# Designing a minibinder against an excisionase

The target is an excisionase from Comamonadaceae, possibly a single domain of the protein.

Target sequence: MEPEWVLASKYQELTGVTPMAIHQRRKEGKWLDGTHCAVIGRRLYVNVKKADEWIKSQISKPRRAF

Its site combines helical residues A8, S9, Q12, P19, M20, H23 and R26 with strand residues L7, V39, R43 and L44, and the loop residue R42. The binder is a helical miniprotein of 82 residues.

Starting design: SIKEEVKEFIKKFEKFAEKVKESAKNKDKKFVKEYESDLIVFTDMFEVLELQAGDSSEEVKEIISEFRKMIEEVWKLIDELQ

Modelled complex:
């Protein structure tokens, strides 16, 4: 069974995405607290399943100009 | 090297910590939620560095131990400021 919520440090170990990048996604409103991530006990957690769903949604977006 | 990466990270943290200390000295609460959010990020990034350091040299372990104390000190400042 895969854990649903992991620490940001573990998420980096699994995916290469840094805690700083996760934080930036939160600040920009791309990842929502309670859905993709959560702060519990002064630590940042990521919902792996929701993060994966978000990534899949980004793959289907139209390319940027340039 | 891991030792140099830890030292560079600490330098970035020290600049952040000075901002928090200045706000605490002036009892300026304007940015306290931003400081808390940033400190969470520093804490999580520090844990990544700690894991990468693993069973490193005694010198690196000492640097990491002192950095942990610095993080705890800034948490106390944020708690007092809130």
């Amino acid at each position: 069974m895969e854990p649903e919520w992991v620490l940001a440090s573990k998420y980096q170990e699994l995916t290469g995405v840094t805690p700083m990048a996760i934080h930036q996604r939160r600040k920009e409103g791309k990842w929502l607290d309670g859905t993709h991530c959560a702060v519990i006990g002064r630590r940042l957690y990521v919902n792996v399943k929701k993060a994966d769903e978000w990534i899949k949604s980004q793959i289907s977006k139209p390319r940027r100009a340039f | 090297s891991i030792k140099e990466e830890v030292k560079e990270f600490i330098k970035k943290f020290e600049k952040f910590a000075e901002k928090v200390k200045e706000s605490a000295k002036n009892k300026d609460k304007k940015f306290v939620k931003e400081y808390e959010s940033d400190l969470i990020v520093f804490t999580d990034m520090f844990e990544v560095l700690e894991l990468q350091a693993g069973d490193s040299s005694e010198e690196v372990k000492e640097i990491i131990s002192e950095f942990r104390k610095m993080i705890e000190e800034v948490w106390k400042l944020i708690d007092e400021l809130q």

All structures and outcomes here are computed, so every statement about binding reflects a prediction rather than a measurement. Each variant is compared with the working design, the best so far, which is initially the starting sequence.

## The middle of binder helix 2

What happens with M to L at position 45 and D to E at position 79?

Result: The variant ranks about the same, and neither replacement is kept. On helix 2, binder M45 rests against target P19, whereas L45 meets target M20, which binder V41 stops touching. On helix 3, E79 preserves the salt bridge to target R42, and binder E72 adds another. These conservative replacements rearrange contacts without a net gain.

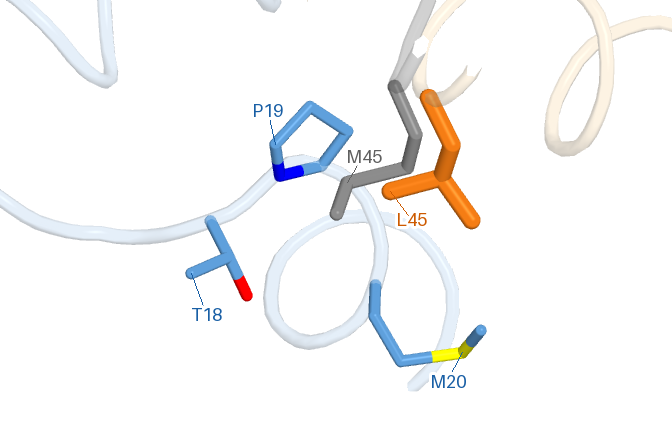
M to L at position 45, with the old side chain gray, the new one orange, and target T18, P19 and M20 blue. The close-ups each come from a single predicted structure, whose polar contacts are dashed; the text goes by what most predictions agree on, which may be fewer bonds.

How does the design respond to S to A at position 37, V to F at position 41 and D to N at position 44?

Result: It ranks lower, and the starting design stays. Beforehand, binder S37 grazes target R26, V41 contacts target M20 and H23, and D44 touches target A8 and P19 while pairing with R43. The variant cannot be placed reliably, so its contacts cannot show which replacement is responsible.

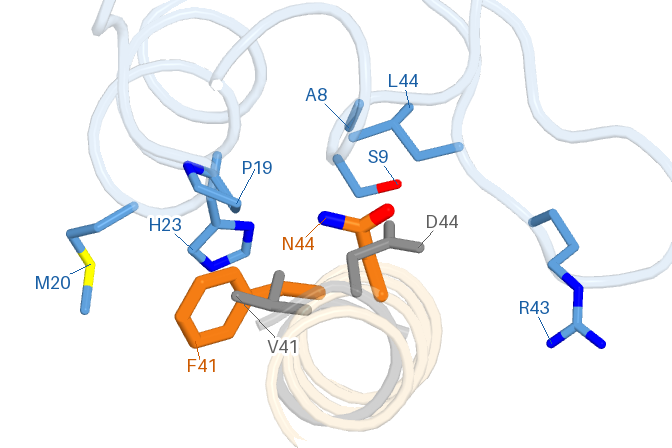
D to N at position 44 and V to F at position 41, near target A8, P19, M20, H23 and R43.

What if V to F at position 41 comes with S to A at position 56?

Result: Predicted binding is far stronger, and this becomes the working design. Binder F41 keeps valine's contacts with target M20 and H23 and also reaches P19, plausibly because its broad ring covers more of this patch. Binder S37 gains a hydrogen bond to target R26, and binder I40 meets target L44. Loop position 56 makes no lasting contact either way. The contacts point toward phenylalanine, although it is not tested alone.

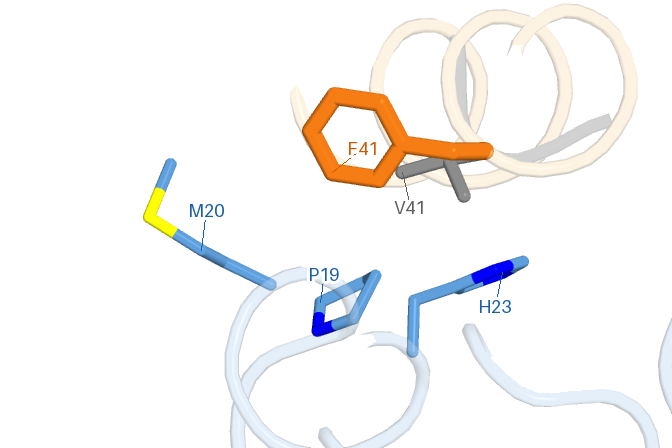
V to F at position 41, beside target P19, M20 and H23.

What follows from S to D at position 37, D to A at position 44 and L to D at position 51?

Result: The variant ranks higher, and all three carry forward. Binder D37 turns the hydrogen bond with target R26 into a salt bridge. Binder A44 retains only target P19, giving up aspartate's contacts with A8, H23 and R43. Binder D51 brushes target S9, where leucine had no steady partner.

Elsewhere, binder D38 gains a hydrogen bond to target H23, while binder I40 loses target H23, R42 and R43. The new charge pair and a small nonpolar group beside proline may together outweigh these losses.

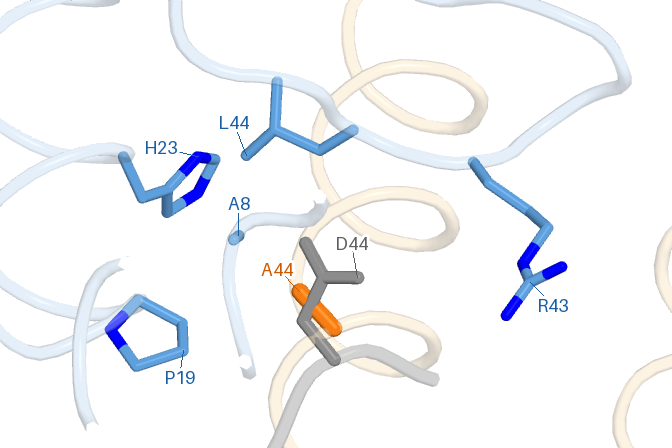
D to A at position 44, among target A8, P19, H23, R43 and L44.

## Along the contact face of helix 2

How do E to R at position 8 and D to Y at position 38 fare?

Result: Predicted binding weakens, so both are set aside. Binder position 8 has no stable target contact with either residue. Binder Y38 only skims target H23, where aspartate formed a hydrogen bond. The bulky ring may suit this spot poorly, though the two replacements are not separated.

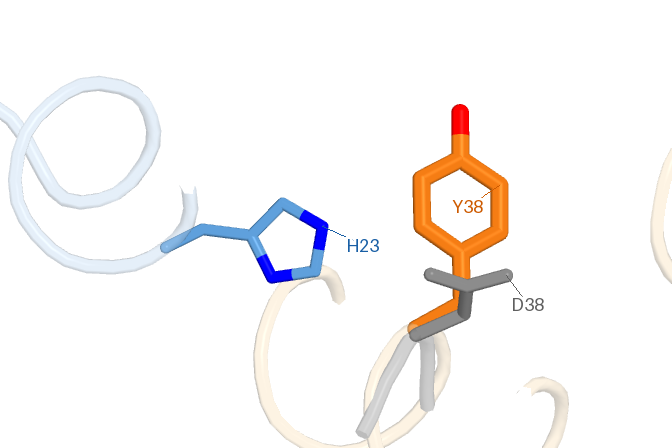
D to Y at position 38, next to target H23.

What comes of A to L at position 44, E to L at position 47 and V to L at position 48?

Result: This variant ranks far lower and is dropped. In the working design, A44 touches target P19, E47 pairs with target R43, and V48 sits against target S9, Q12 and P19. No dependable bound arrangement emerges for the variant. The leucines remove a charge and enlarge two side chains, so lost attraction and crowding are both plausible.

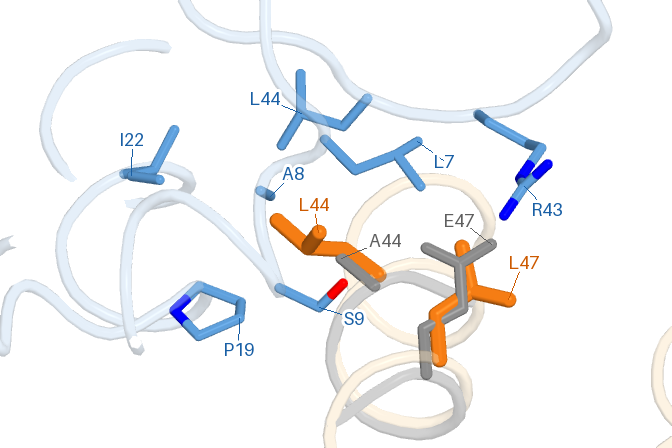
A to L at position 44 and E to L at position 47, overlaid on the earlier design's pose near target S9, P19 and R43.

Where do D to N at position 38, F to H at position 41 and T to W at position 43 leave the design?

Result: Modelled binding is much weaker, and the working design stands. The variant's placement is uncertain. It alters the binder's hydrogen-bond partner for target H23, puts a more polar ring where F41 covered target P19, M20 and H23, and adds bulk where T43 just reached target R42. Any of these could contribute.

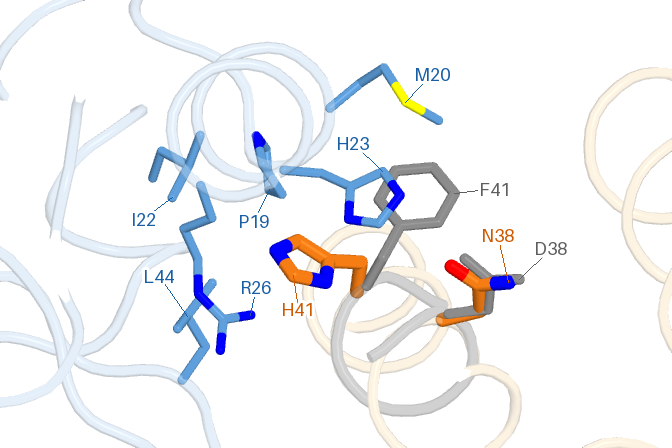
F to H at position 41 and D to N at position 38, with target P19, M20, H23 and R26.

## The strand-facing side and the helices behind it

What is the effect of I to V at position 40, A to S at position 44 and E to R at position 73?

Result: The ranking is essentially unchanged, and the variant is not adopted. Binder V40 keeps isoleucine's contacts with target V39 and L44 and adds R42. Serine, like alanine, lies against target P19, suggesting that either small residue fits. Binder position 73 remains out of steady contact.

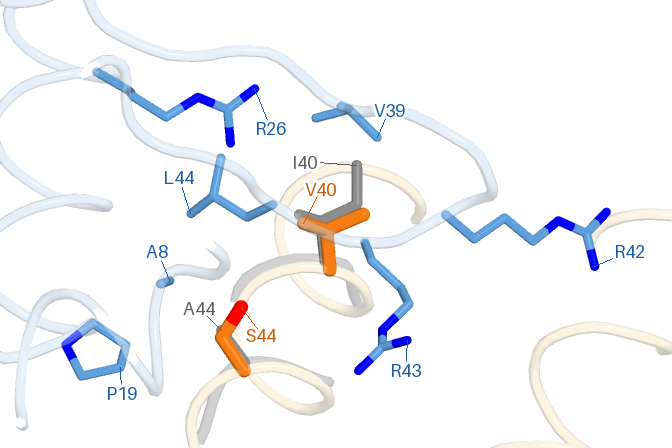
I to V at position 40 and A to S at position 44, near target P19, V39, R42 and L44.

What about I to L at position 2, E to R at position 8 and I to V at position 40?

Result: This combination ranks higher and becomes the working design. Binder positions 2 and 8, on helix 1, have no consistent target partner before or after. Valine touches the same hydrophobic target residues as isoleucine, V39 and L44. The contacts do not explain the gain.

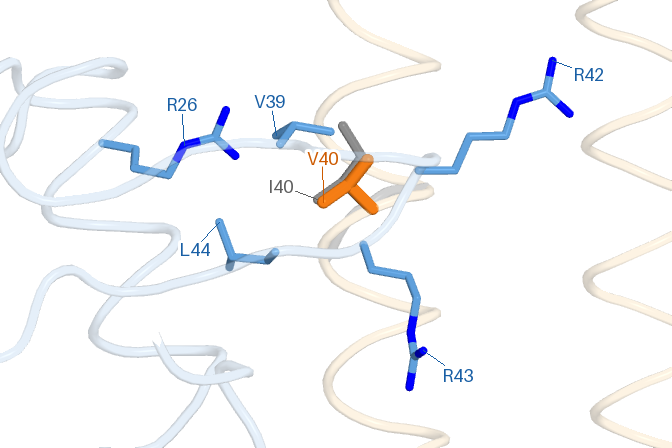
I to V at position 40, facing target V39, R42, R43 and L44.

How does the ranking respond to K to R at position 11, F to L at position 46 and E to T at position 66?

Result: The variant ranks higher, and all three replacements are kept. They fall on binder helices 1, 2 and 3 respectively, and none of the old or new side chains steadily touches the target. An effect on the binder's own packing is possible, but the contacts offer no explanation.

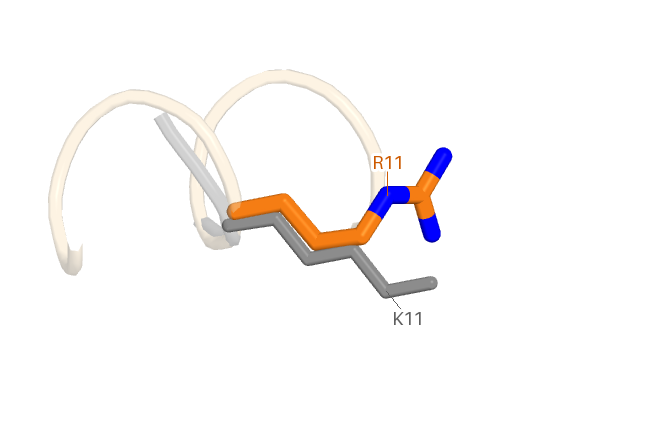
K to R at position 11, with no target residue near enough to draw.

## The central patch and its charged borders

What happens after F to N at position 41, T to V at position 43 and E to K at position 47?

Result: Predicted binding is far weaker, and the variant is discarded. It has no trustworthy docked position. Asparagine probably cannot cover target P19, M20 and H23 as phenylalanine does, while lysine puts a positive charge where glutamate paired with target R43. Binder T43 had only a glancing contact with target R42.

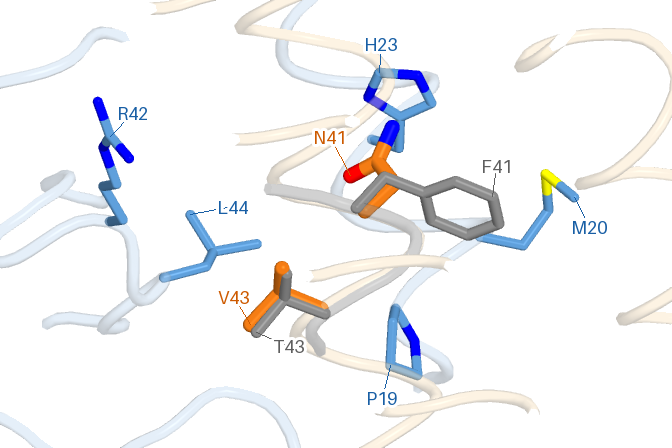
F to N at position 41 and T to V at position 43, overlaid on the earlier design's pose beside target P19, M20, H23 and R42.

What do D to V at position 38, D to V at position 51 and Q to E at position 52 do?

Result: Expected binding holds about level, leaving the working design in place. Binder V38 trades the hydrogen bond to target H23 for a faint touch, and V51 loses a marginal contact with target S9. Binder E52 grazes target Q12 just as glutamine did. That hydrogen bond therefore seems dispensable, at least in this combination.

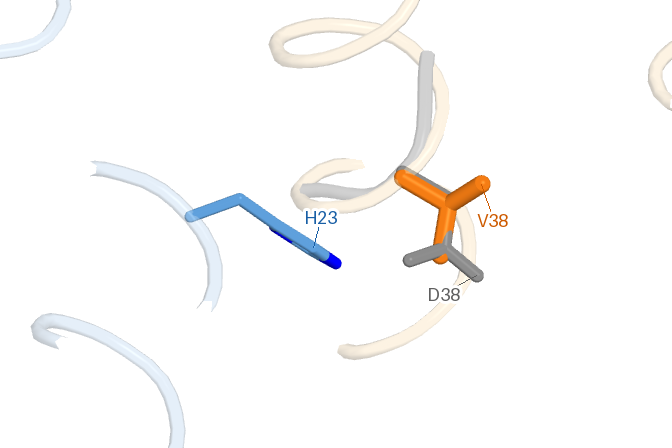
D to V at position 38, beside target H23.

How does a variant with E to R at position 47 and D to W at position 79 compare?

Result: It ranks much lower and is not kept. Binder E47 and D79 formed salt bridges with target R43 and R42 respectively, and neither new residue supplies a negative charge. Arginine may also repel these target arginines, although the complex is too uncertain to reveal new contacts.

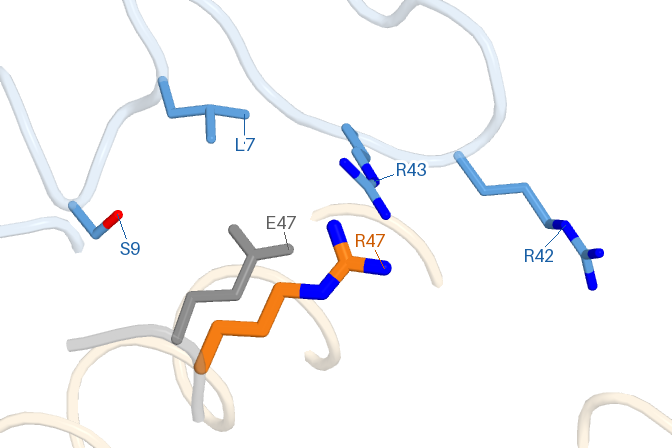
E to R at position 47, near target L7, S9, R42 and R43.

What follows from D to S at position 38 and A to P at position 44?

Result: Computed binding weakens sharply, so neither carries forward. Binder D38 bonded to target H23 and A44 touched target P19, but the variant has no reliable placement. Proline lacks the backbone hydrogen needed for regular helical bonding, making distortion of binder helix 2 a reasonable inference.

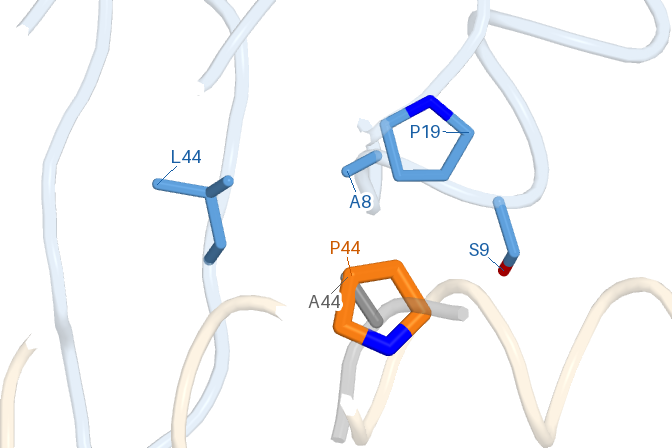
A to P at position 44, among target A8, S9, P19 and L44.

What is the outcome of F to H at position 41 with D to Y at position 79?

Result: The pair ranks far lower and is rejected. Binder H41 still meets target M20 and H23 but no longer reaches P19. Binder Y79 loses the salt bridge to target R42 and finds no steady substitute. Reduced nonpolar coverage and the missing charge pair may both matter.

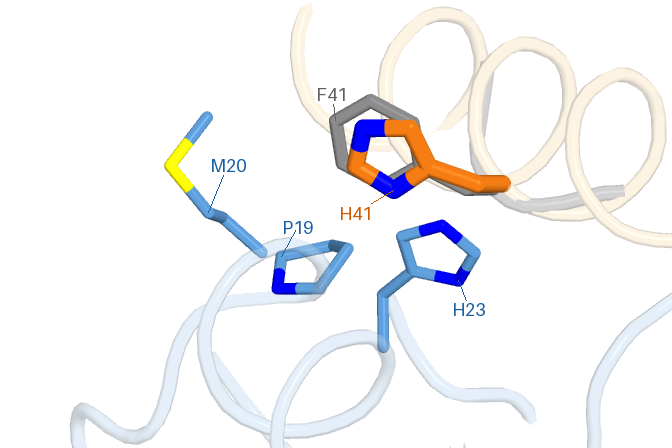
F to H at position 41, with target P19, M20 and H23.

How do D to H at position 37, A to M at position 44 and E to K at position 47 fare together?

Result: Predicted binding is much weaker, and the working design is retained. The replacements remove the acidic partners of target R26 and R43 and lengthen the side chain beside target P19. Poorer charge matching and crowding are plausible, but no convincing complex is available to distinguish them.

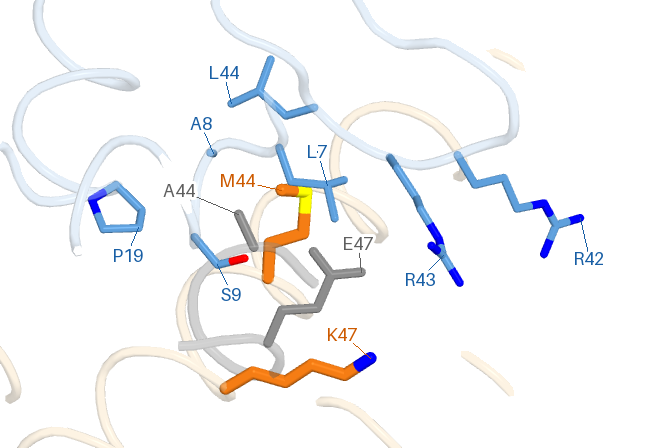
A to M at position 44 and E to K at position 47, near target A8, S9, P19 and R43.

## The whole interface

The best design overall is the working design that took on R11, L46 and T66. It also carries L2, R8, D37, V40, F41, A44, D51 and A56. It ranks far higher than the start, and its interface is predicted with confidence.

Final design: SLKEEVKRFIRKFEKFAEKVKESAKNKDKKFVKEYEDDLVFFTAMLEVLEDQAGDASEEVKEIISTFRKMIEEVWKLIDELQ

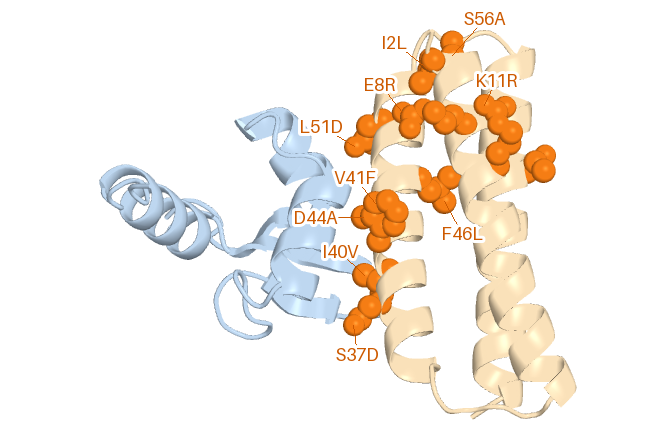
The final complex, with the target pale blue, the binder pale orange and side chains that differ from the start as orange spheres.

The predictions favor a nonpolar face on binder helix 2. Phenylalanine at position 41 spans target P19, M20 and H23, while a small residue at 44 joins binder M45 and V48 around target P19. A branched hydrophobic residue at position 40 meets target V39 and L44.

Around this face, they favor acids opposite the target's arginines: binder D37 with R26, E47 with R43, and D79 with R42, against which binder W75 also rests. Binder position 38 appears less demanding, since valine is tolerated there in one combination.

The predictions disfavor variants with smaller polar residues at binder position 41, bulky residues or proline at 44, or no acid at 47 or 79. Because these replacements always come with others, their individual effects remain inferences.